Design review of a nanobody against human MPRIP

Target sequence, from myosin phosphatase Rho-interacting protein (MPRIP): KPIYGGWLLLAPDGTDFDNPVHRSRKWQRRFFILYEHGLLRYALDEMPTTLPQGTINMNQCTDVVDGEGRTGQKFSLCILTPEKEHFIRAETKEIVSGWLEMLMVYPR

Starting nanobody sequence: EVQLVESGGGLVQPGGSLRLSCAASGFRFSKYSMAWYRQAPGKGRELVARIYTGYSTYYADSVKGRFTISRDNAKNTLYLQMNSLRPEDTAVYYCAAKLYTGRIDYTEDAYDYWGQGTLVTVSS

Predicted structure:
């Protein structure tokens, strides 16, 4: 059951913010849906039936932290999992704060 | 102040065409999913078509192939092109807007904003 959603910008997979070439990469506009059981999936539109571009298992998440230091972007979060780091960015403080509140319950 | 103002309704013969417009103001149009609903006399309001911010569309079976929903974010305007009109298309047509952000529930048709409606009459 979906419980939270919204448009966010997602840094391209494998982005290294210490590499200047990577910092010029365009962030990807994706619609994120958080499901009740901790699946966070993202796709190209708001329809829940749209084939997702990717997923993040929040049940395996180790931390959710402010992302500005790593990304140089306001209103960004870093979602840390054992396999990779995910970087998302919102348009406003209100939007990113709502997402942080929803996501921060998952890290151990 | 949020406004959705429909126009383009009128009397048309069966088989004819109409183009409805919905002019939006007072909110960030490009962030909202938009829909057309209609209500025939004595009946409940029903979904006609929906267009998401990513431009994916949905159509009720009764209008699929005949109606086309579209949007122009630069003009803050939603459109419904209605072709091959039938008497059962007679209804007041409403524009609606919904922001998919925050807590979401796909089983609800609760829209944030509604227009006042424009009457479409299909009769010989």
């Amino acid at each position: 059951k979906p419980i939270y959603g919204g448009w966010l910008l997602l840094a391209p997979d494998g982005t290294d913010f210490d590499n200047p070439v990577h910092r010029s990469r365009k962030w990807q506009r994706r619609f994120f849906i958080l499901y009740e059981h901790g699946l966070l999936r993202y796709a190209l539109d708001e329809m829940p039936t749209t084939l997702p571009q990717g997923t993040i298992n929040m049940n395996q998440c180790t931390d959710v932290v402010d992302g500005e230091g790593r990304t140089g972007q306001k209103f960004s979060l870093c979602i840390l999992t054992p396999e990779k780091e995910h970087f998302i960015r919102a348009e406003t403080k209100e939007i990113v704060s709502g997402w942080l509140e929803m996501l921060m319950v998952y890290p151990r | 102040e949020v406004q959705l103002v429909e126009s383009g309704g009128g009397l048309v013969q069966p088989g004819g065409s109409l183009r409805l417009s919905c002019a939006a103001s007072g909110f960030r149009f490009s962030k909202y999913s938009m829909a057309w609903y209609r209500q025939a006399p004595g009946k409940g309001r029903e979904l006609v078509a929906r267009i998401y911010t990513g431009y994916s569309t949905y159509y009720a079976d009764s209008v699929k192939g005949r109606f086309t929903i579209s949007r122009d974010n630069a003009k803050n305007t939603l459109y419904l092109q209605m072709n091959s009109l039938r008497p059962e298309d007679t209804a007041v047509y409403y524009c609606a807007a919904k922001l998919y952000t925050g807590r979401i529930d796909y089983t609800e048709d609760a829209y944030d904003y509604w227009g006042q409606g424009t009457l479409v009459t299909v009769s010989s």

The site on MPRIP combined strand residues (I3 through W7, R29, F31 and I33) with loop residues (P2, D45 through P48, and E91). It offered hydrophobic surface, accessible backbone, an acidic pair in D45 and E46, and opposite charges in R29 and E91. The starting nanobody reached it with all three CDR loops.

Residues are numbered sequentially along each chain, not by an antibody scheme. All structures and binding effects here were computed, and none was measured. Each mutant was built on and compared with the reference, meaning the best design up to that point.

1. I'd call T53->N a heavy loss for predicted binding. In the binder's CDR2, T53 had hydrogen-bonded to target W7 and E46, and had also held E46 through packing and a backbone hydrogen bond. Asparagine is polar too, but its amide reaches farther than threonine's hydroxyl and may not have fitted. The model found no reliable placement for this mutant.

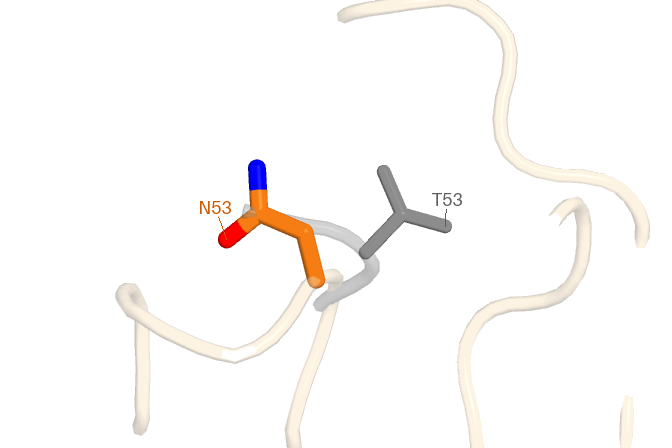
T53->N, with the old binder overlaid on the new pose, the old side chain gray and the new one orange; target residues, blue in other close-ups, are too distant to be drawn. These views use one predicted model apiece and draw its polar contacts as dashes; the text counts only contacts that most of the models share.

2. T53->K rendered the binder far less potent than the reference in the prediction. Lysine might in principle pair with target E46, but no dependable complex emerged to replace the contacts with W7 and E46. A long, flexible chain probably could not use a space suited to a short hydroxyl-bearing one.

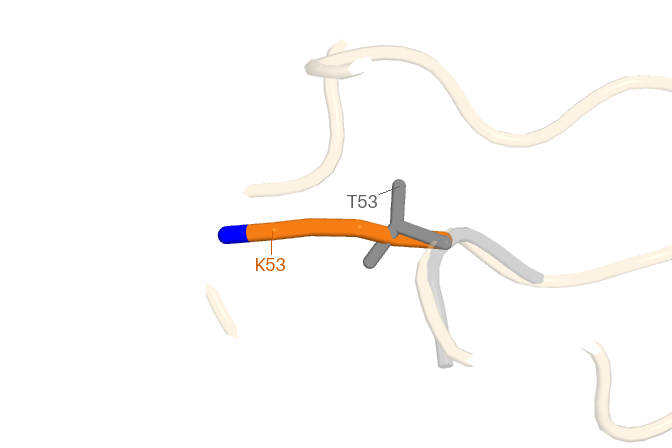
T53->K, with the old binder overlaid on the new pose and no target residue near enough to draw.

3. The T53->H mutant was expected to show much weaker binding than the reference. A ring replaced the compact group that had bonded to target W7 and E46, and the docking was again uncertain. Together with asparagine and lysine, this suggested a size limit at position 53.

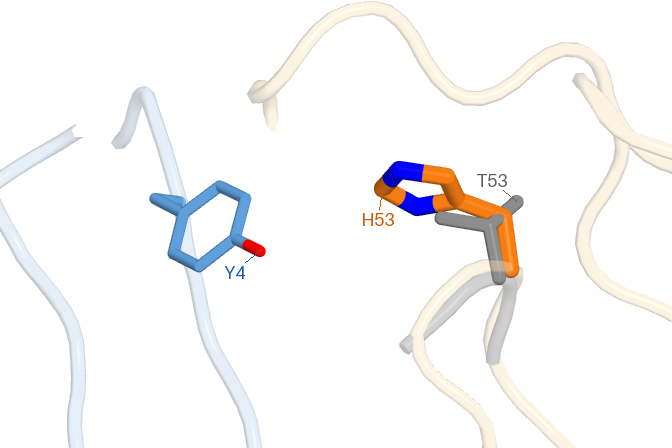
T53->H, with the old binder overlaid on the new pose and target Y4 drawn.

4. Our calculations indicated that T53->S favored complex formation. Serine kept both the side-chain and backbone hydrogen bonds to target E46, although the bond to W7 and the packing against E46 dropped away. Removing a methyl while retaining the hydroxyl may have eased a tight fit, consistent with the results for larger residues. S53 was carried forward.

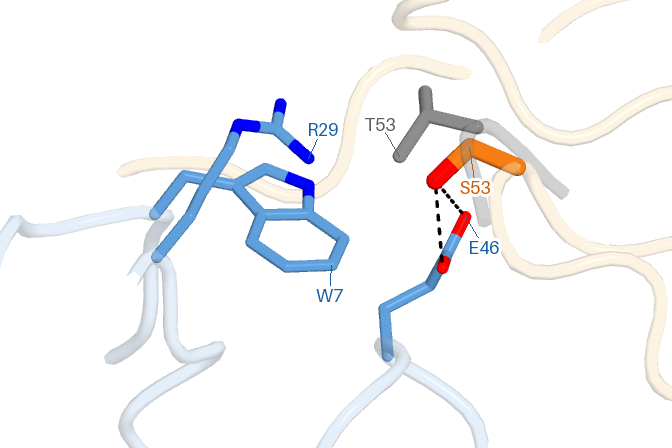
T53->S with target W7, R29 and E46.

5. The predicted affinity with G102->V trailed that of the reference by a wide margin. G102, in the binder's CDR3, had made a main-chain hydrogen bond with the backbone of target G5. Such a close approach likely left no room for a branched side chain, and the valine mutant could not be placed with confidence.

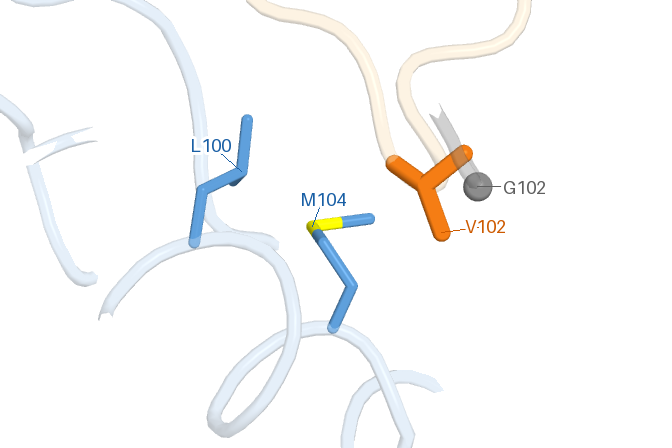
G102->V, with the old binder overlaid on the new pose and target L100 and M104 drawn.

6. I'd count Y52->F as a loss for modelled binding. This CDR2 ring lay against target E46 and M47 with or without its hydroxyl. Elsewhere, binder R28 lost its salt bridge to E91, S33 its hydrogen bond to E46, and S56 its contact with M47. In exchange, binder S53 bonded to W7, R103 touched M102, and I104 paired backbones with I3. The hydroxyl may have influenced how the binder sat, but these mixed shifts gave no clear explanation.

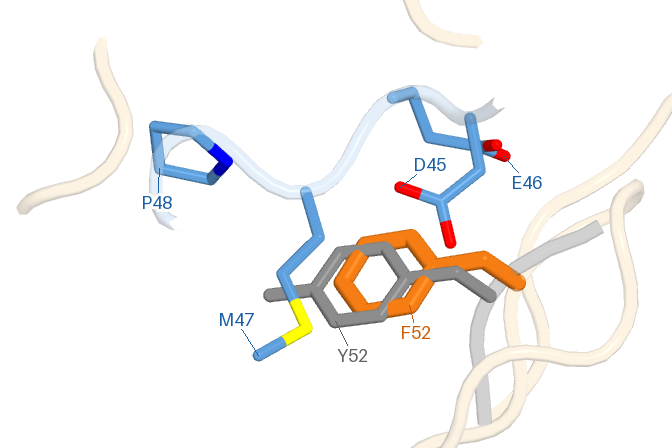
Y52->F with target D45, E46, M47 and P48.

7. S33->N left the binder far less potent in the model. The hydroxyl of S33, in CDR1, had hydrogen-bonded to target E46, whereas asparagine yielded no trustworthy binding mode. With several binder residues gathered around that glutamate, the larger amide may have crowded its neighbors.

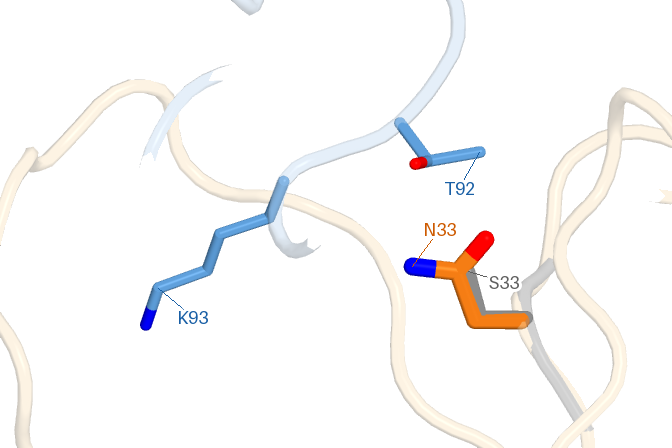
S33->N, with the old binder overlaid on the new pose and target T92 and K93 drawn.

8. The Y100->H mutant was predicted to bind much more weakly than the reference. Y100 in CDR3 had rested against target F31 and E46. Histidine is smaller and more polar, so it plausibly covered F31 less well, though the complex was too uncertain for its contacts to be interpreted.

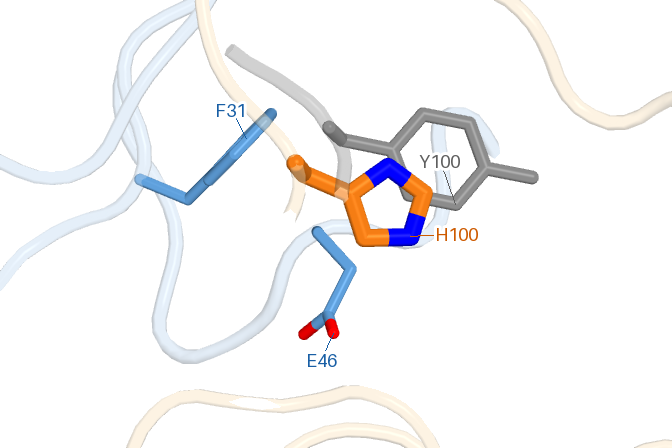
Y100->H with target F31 and E46.

9. The calculations showed S33->T favoring complex formation. Threonine preserved the hydrogen bond to target E46 and added a backbone hydrogen bond to the same residue. Unlike asparagine, it kept a hydroxyl at serine's reach, and its branching may have steadied the local backbone. T33 joined S53 in the reference.

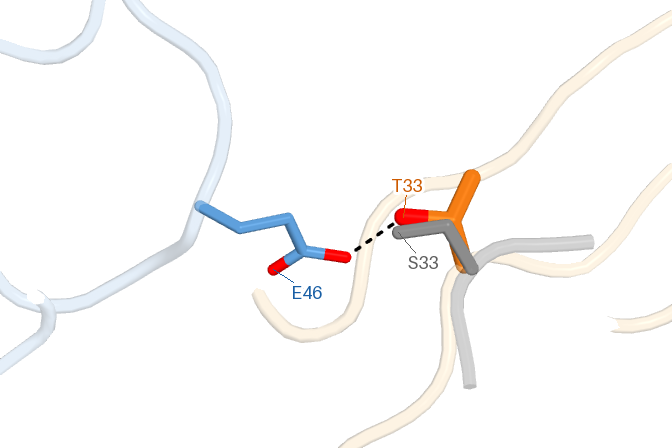
S33->T with target E46.

10. The computed affinity with S30->G fell far below that of the reference. S30 in CDR1 had made no consistent contact with the target, yet the glycine mutant had no convincing bound arrangement. Contacts did not explain this result; added flexibility in the loop was one possible cause.

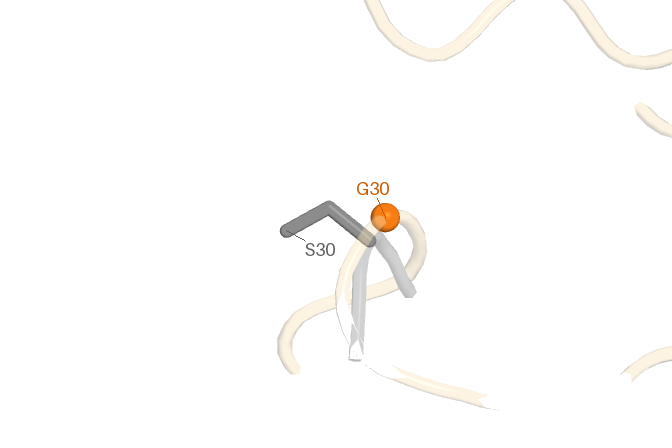
S30->G, with the old binder overlaid on the new pose and no target residue within drawing range.

11. I'd call K31->D a large win for predicted binding. In CDR1, K31 had formed a salt bridge with target E91 while lying against the like-charged R29. Aspartate reversed the arrangement, bridging to R29 and sitting near E91, and it kept the packing and backbone hydrogen bond to W7. Binder R28 also came into contact with R29 despite their shared charge. Each residue at position 31 thus had an attraction and a repulsion, which suggested that complementing R29 mattered more. D31 was carried forward.

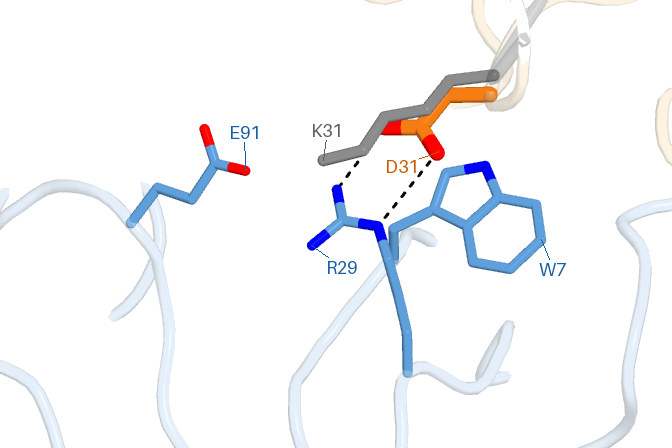
K31->D with target W7, R29 and E91.

12. R103->M left modelled potency about equal to that of the reference. In CDR3, methionine leaned on target Y4 as arginine had and also reached M102, while binder G54 lost its backbone hydrogen bond to D45 and S56 its contact with M47. The position seemed to depend more on a long packing chain than on charge. With no clear gain, R103 stayed.

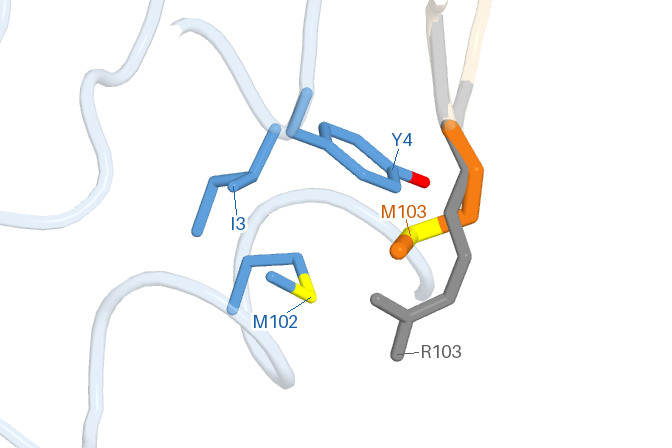
R103->M with target I3, Y4 and M102.

13. The D31->Y mutant was expected to bind far more weakly than the reference. Tyrosine retained the contacts with target W7 and lay against R29, but could not form the salt bridge. Binder R28 left R29 and packed against E91, and G54 lost its bond to D45. New contacts from binder R103 to M102 and from the I104 backbone to I3 did not compensate. Loss of the charge pair with R29 was the likeliest cause.

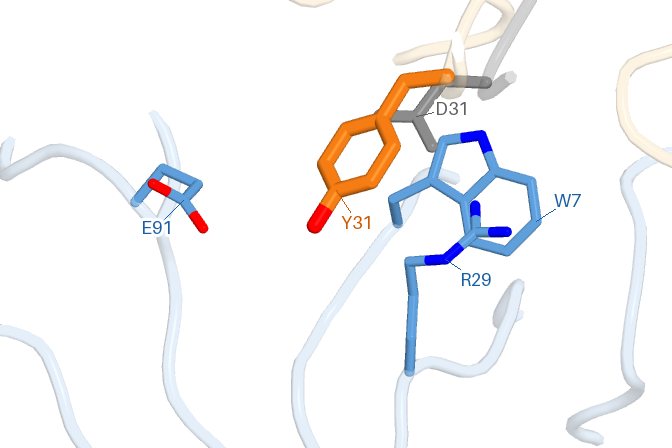
D31->Y with target W7, R29 and E91.

14. Our calculations indicated that G102->M strongly disfavored complex formation. Glycine had bonded to the backbone of target G5, while methionine gave no credible docked structure. Since this unbranched residue fared poorly just as valine had, the position probably needed glycine's small size or backbone freedom.

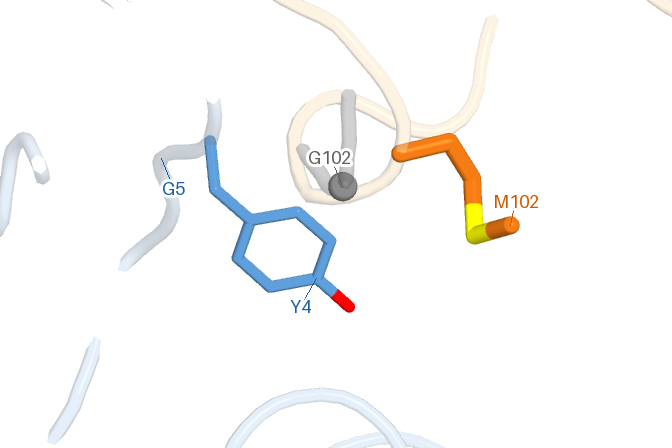
G102->M with target Y4 and G5.

The best design overall carried K31->D + S33->T + T53->S. It was predicted to bind far better than the starting nanobody, and its interface was modelled with confidence.

Final sequence: EVQLVESGGGLVQPGGSLRLSCAASGFRFSDYTMAWYRQAPGKGRELVARIYSGYSTYYADSVKGRFTISRDNAKNTLYLQMNSLRPEDTAVYYCAAKLYTGRIDYTEDAYDYWGQGTLVTVSS

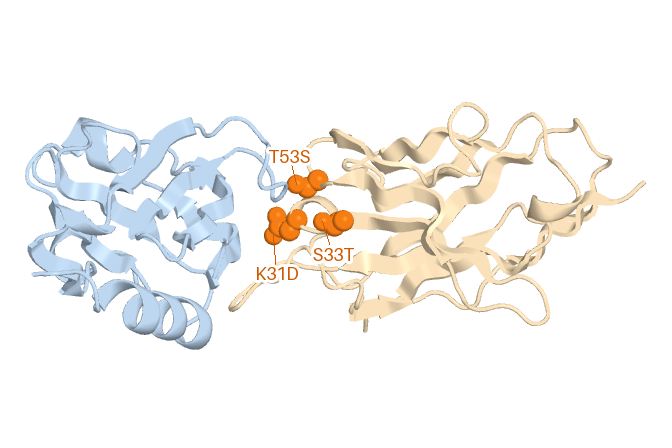
The whole final complex, with the target pale blue, the binder pale orange and the side chains that differ from the start as orange spheres.

For this target, the predictions favored a binder that surrounded E46, with short hydroxyl side chains at binder positions 33 and 53 and tyrosines at 52 and 100. Threonine did best at 33 and serine at 53. They also favored aspartate at 31 to pair with target R29, while binder R28 bridged to E91. In CDR3, glycine at 102 met the target backbone at G5, and position 103 accepted either arginine or methionine against Y4. Binder I104 and Y106 covered the hydrophobic surface around P2 and I33, although neither was varied.

The predictions argued against longer or bulkier residues at 33 and 53, valine or methionine at 102, lysine or tyrosine at 31, and glycine at 30. They also disfavored exchanging the tyrosines for related rings, whether phenylalanine at 52 or histidine at 100.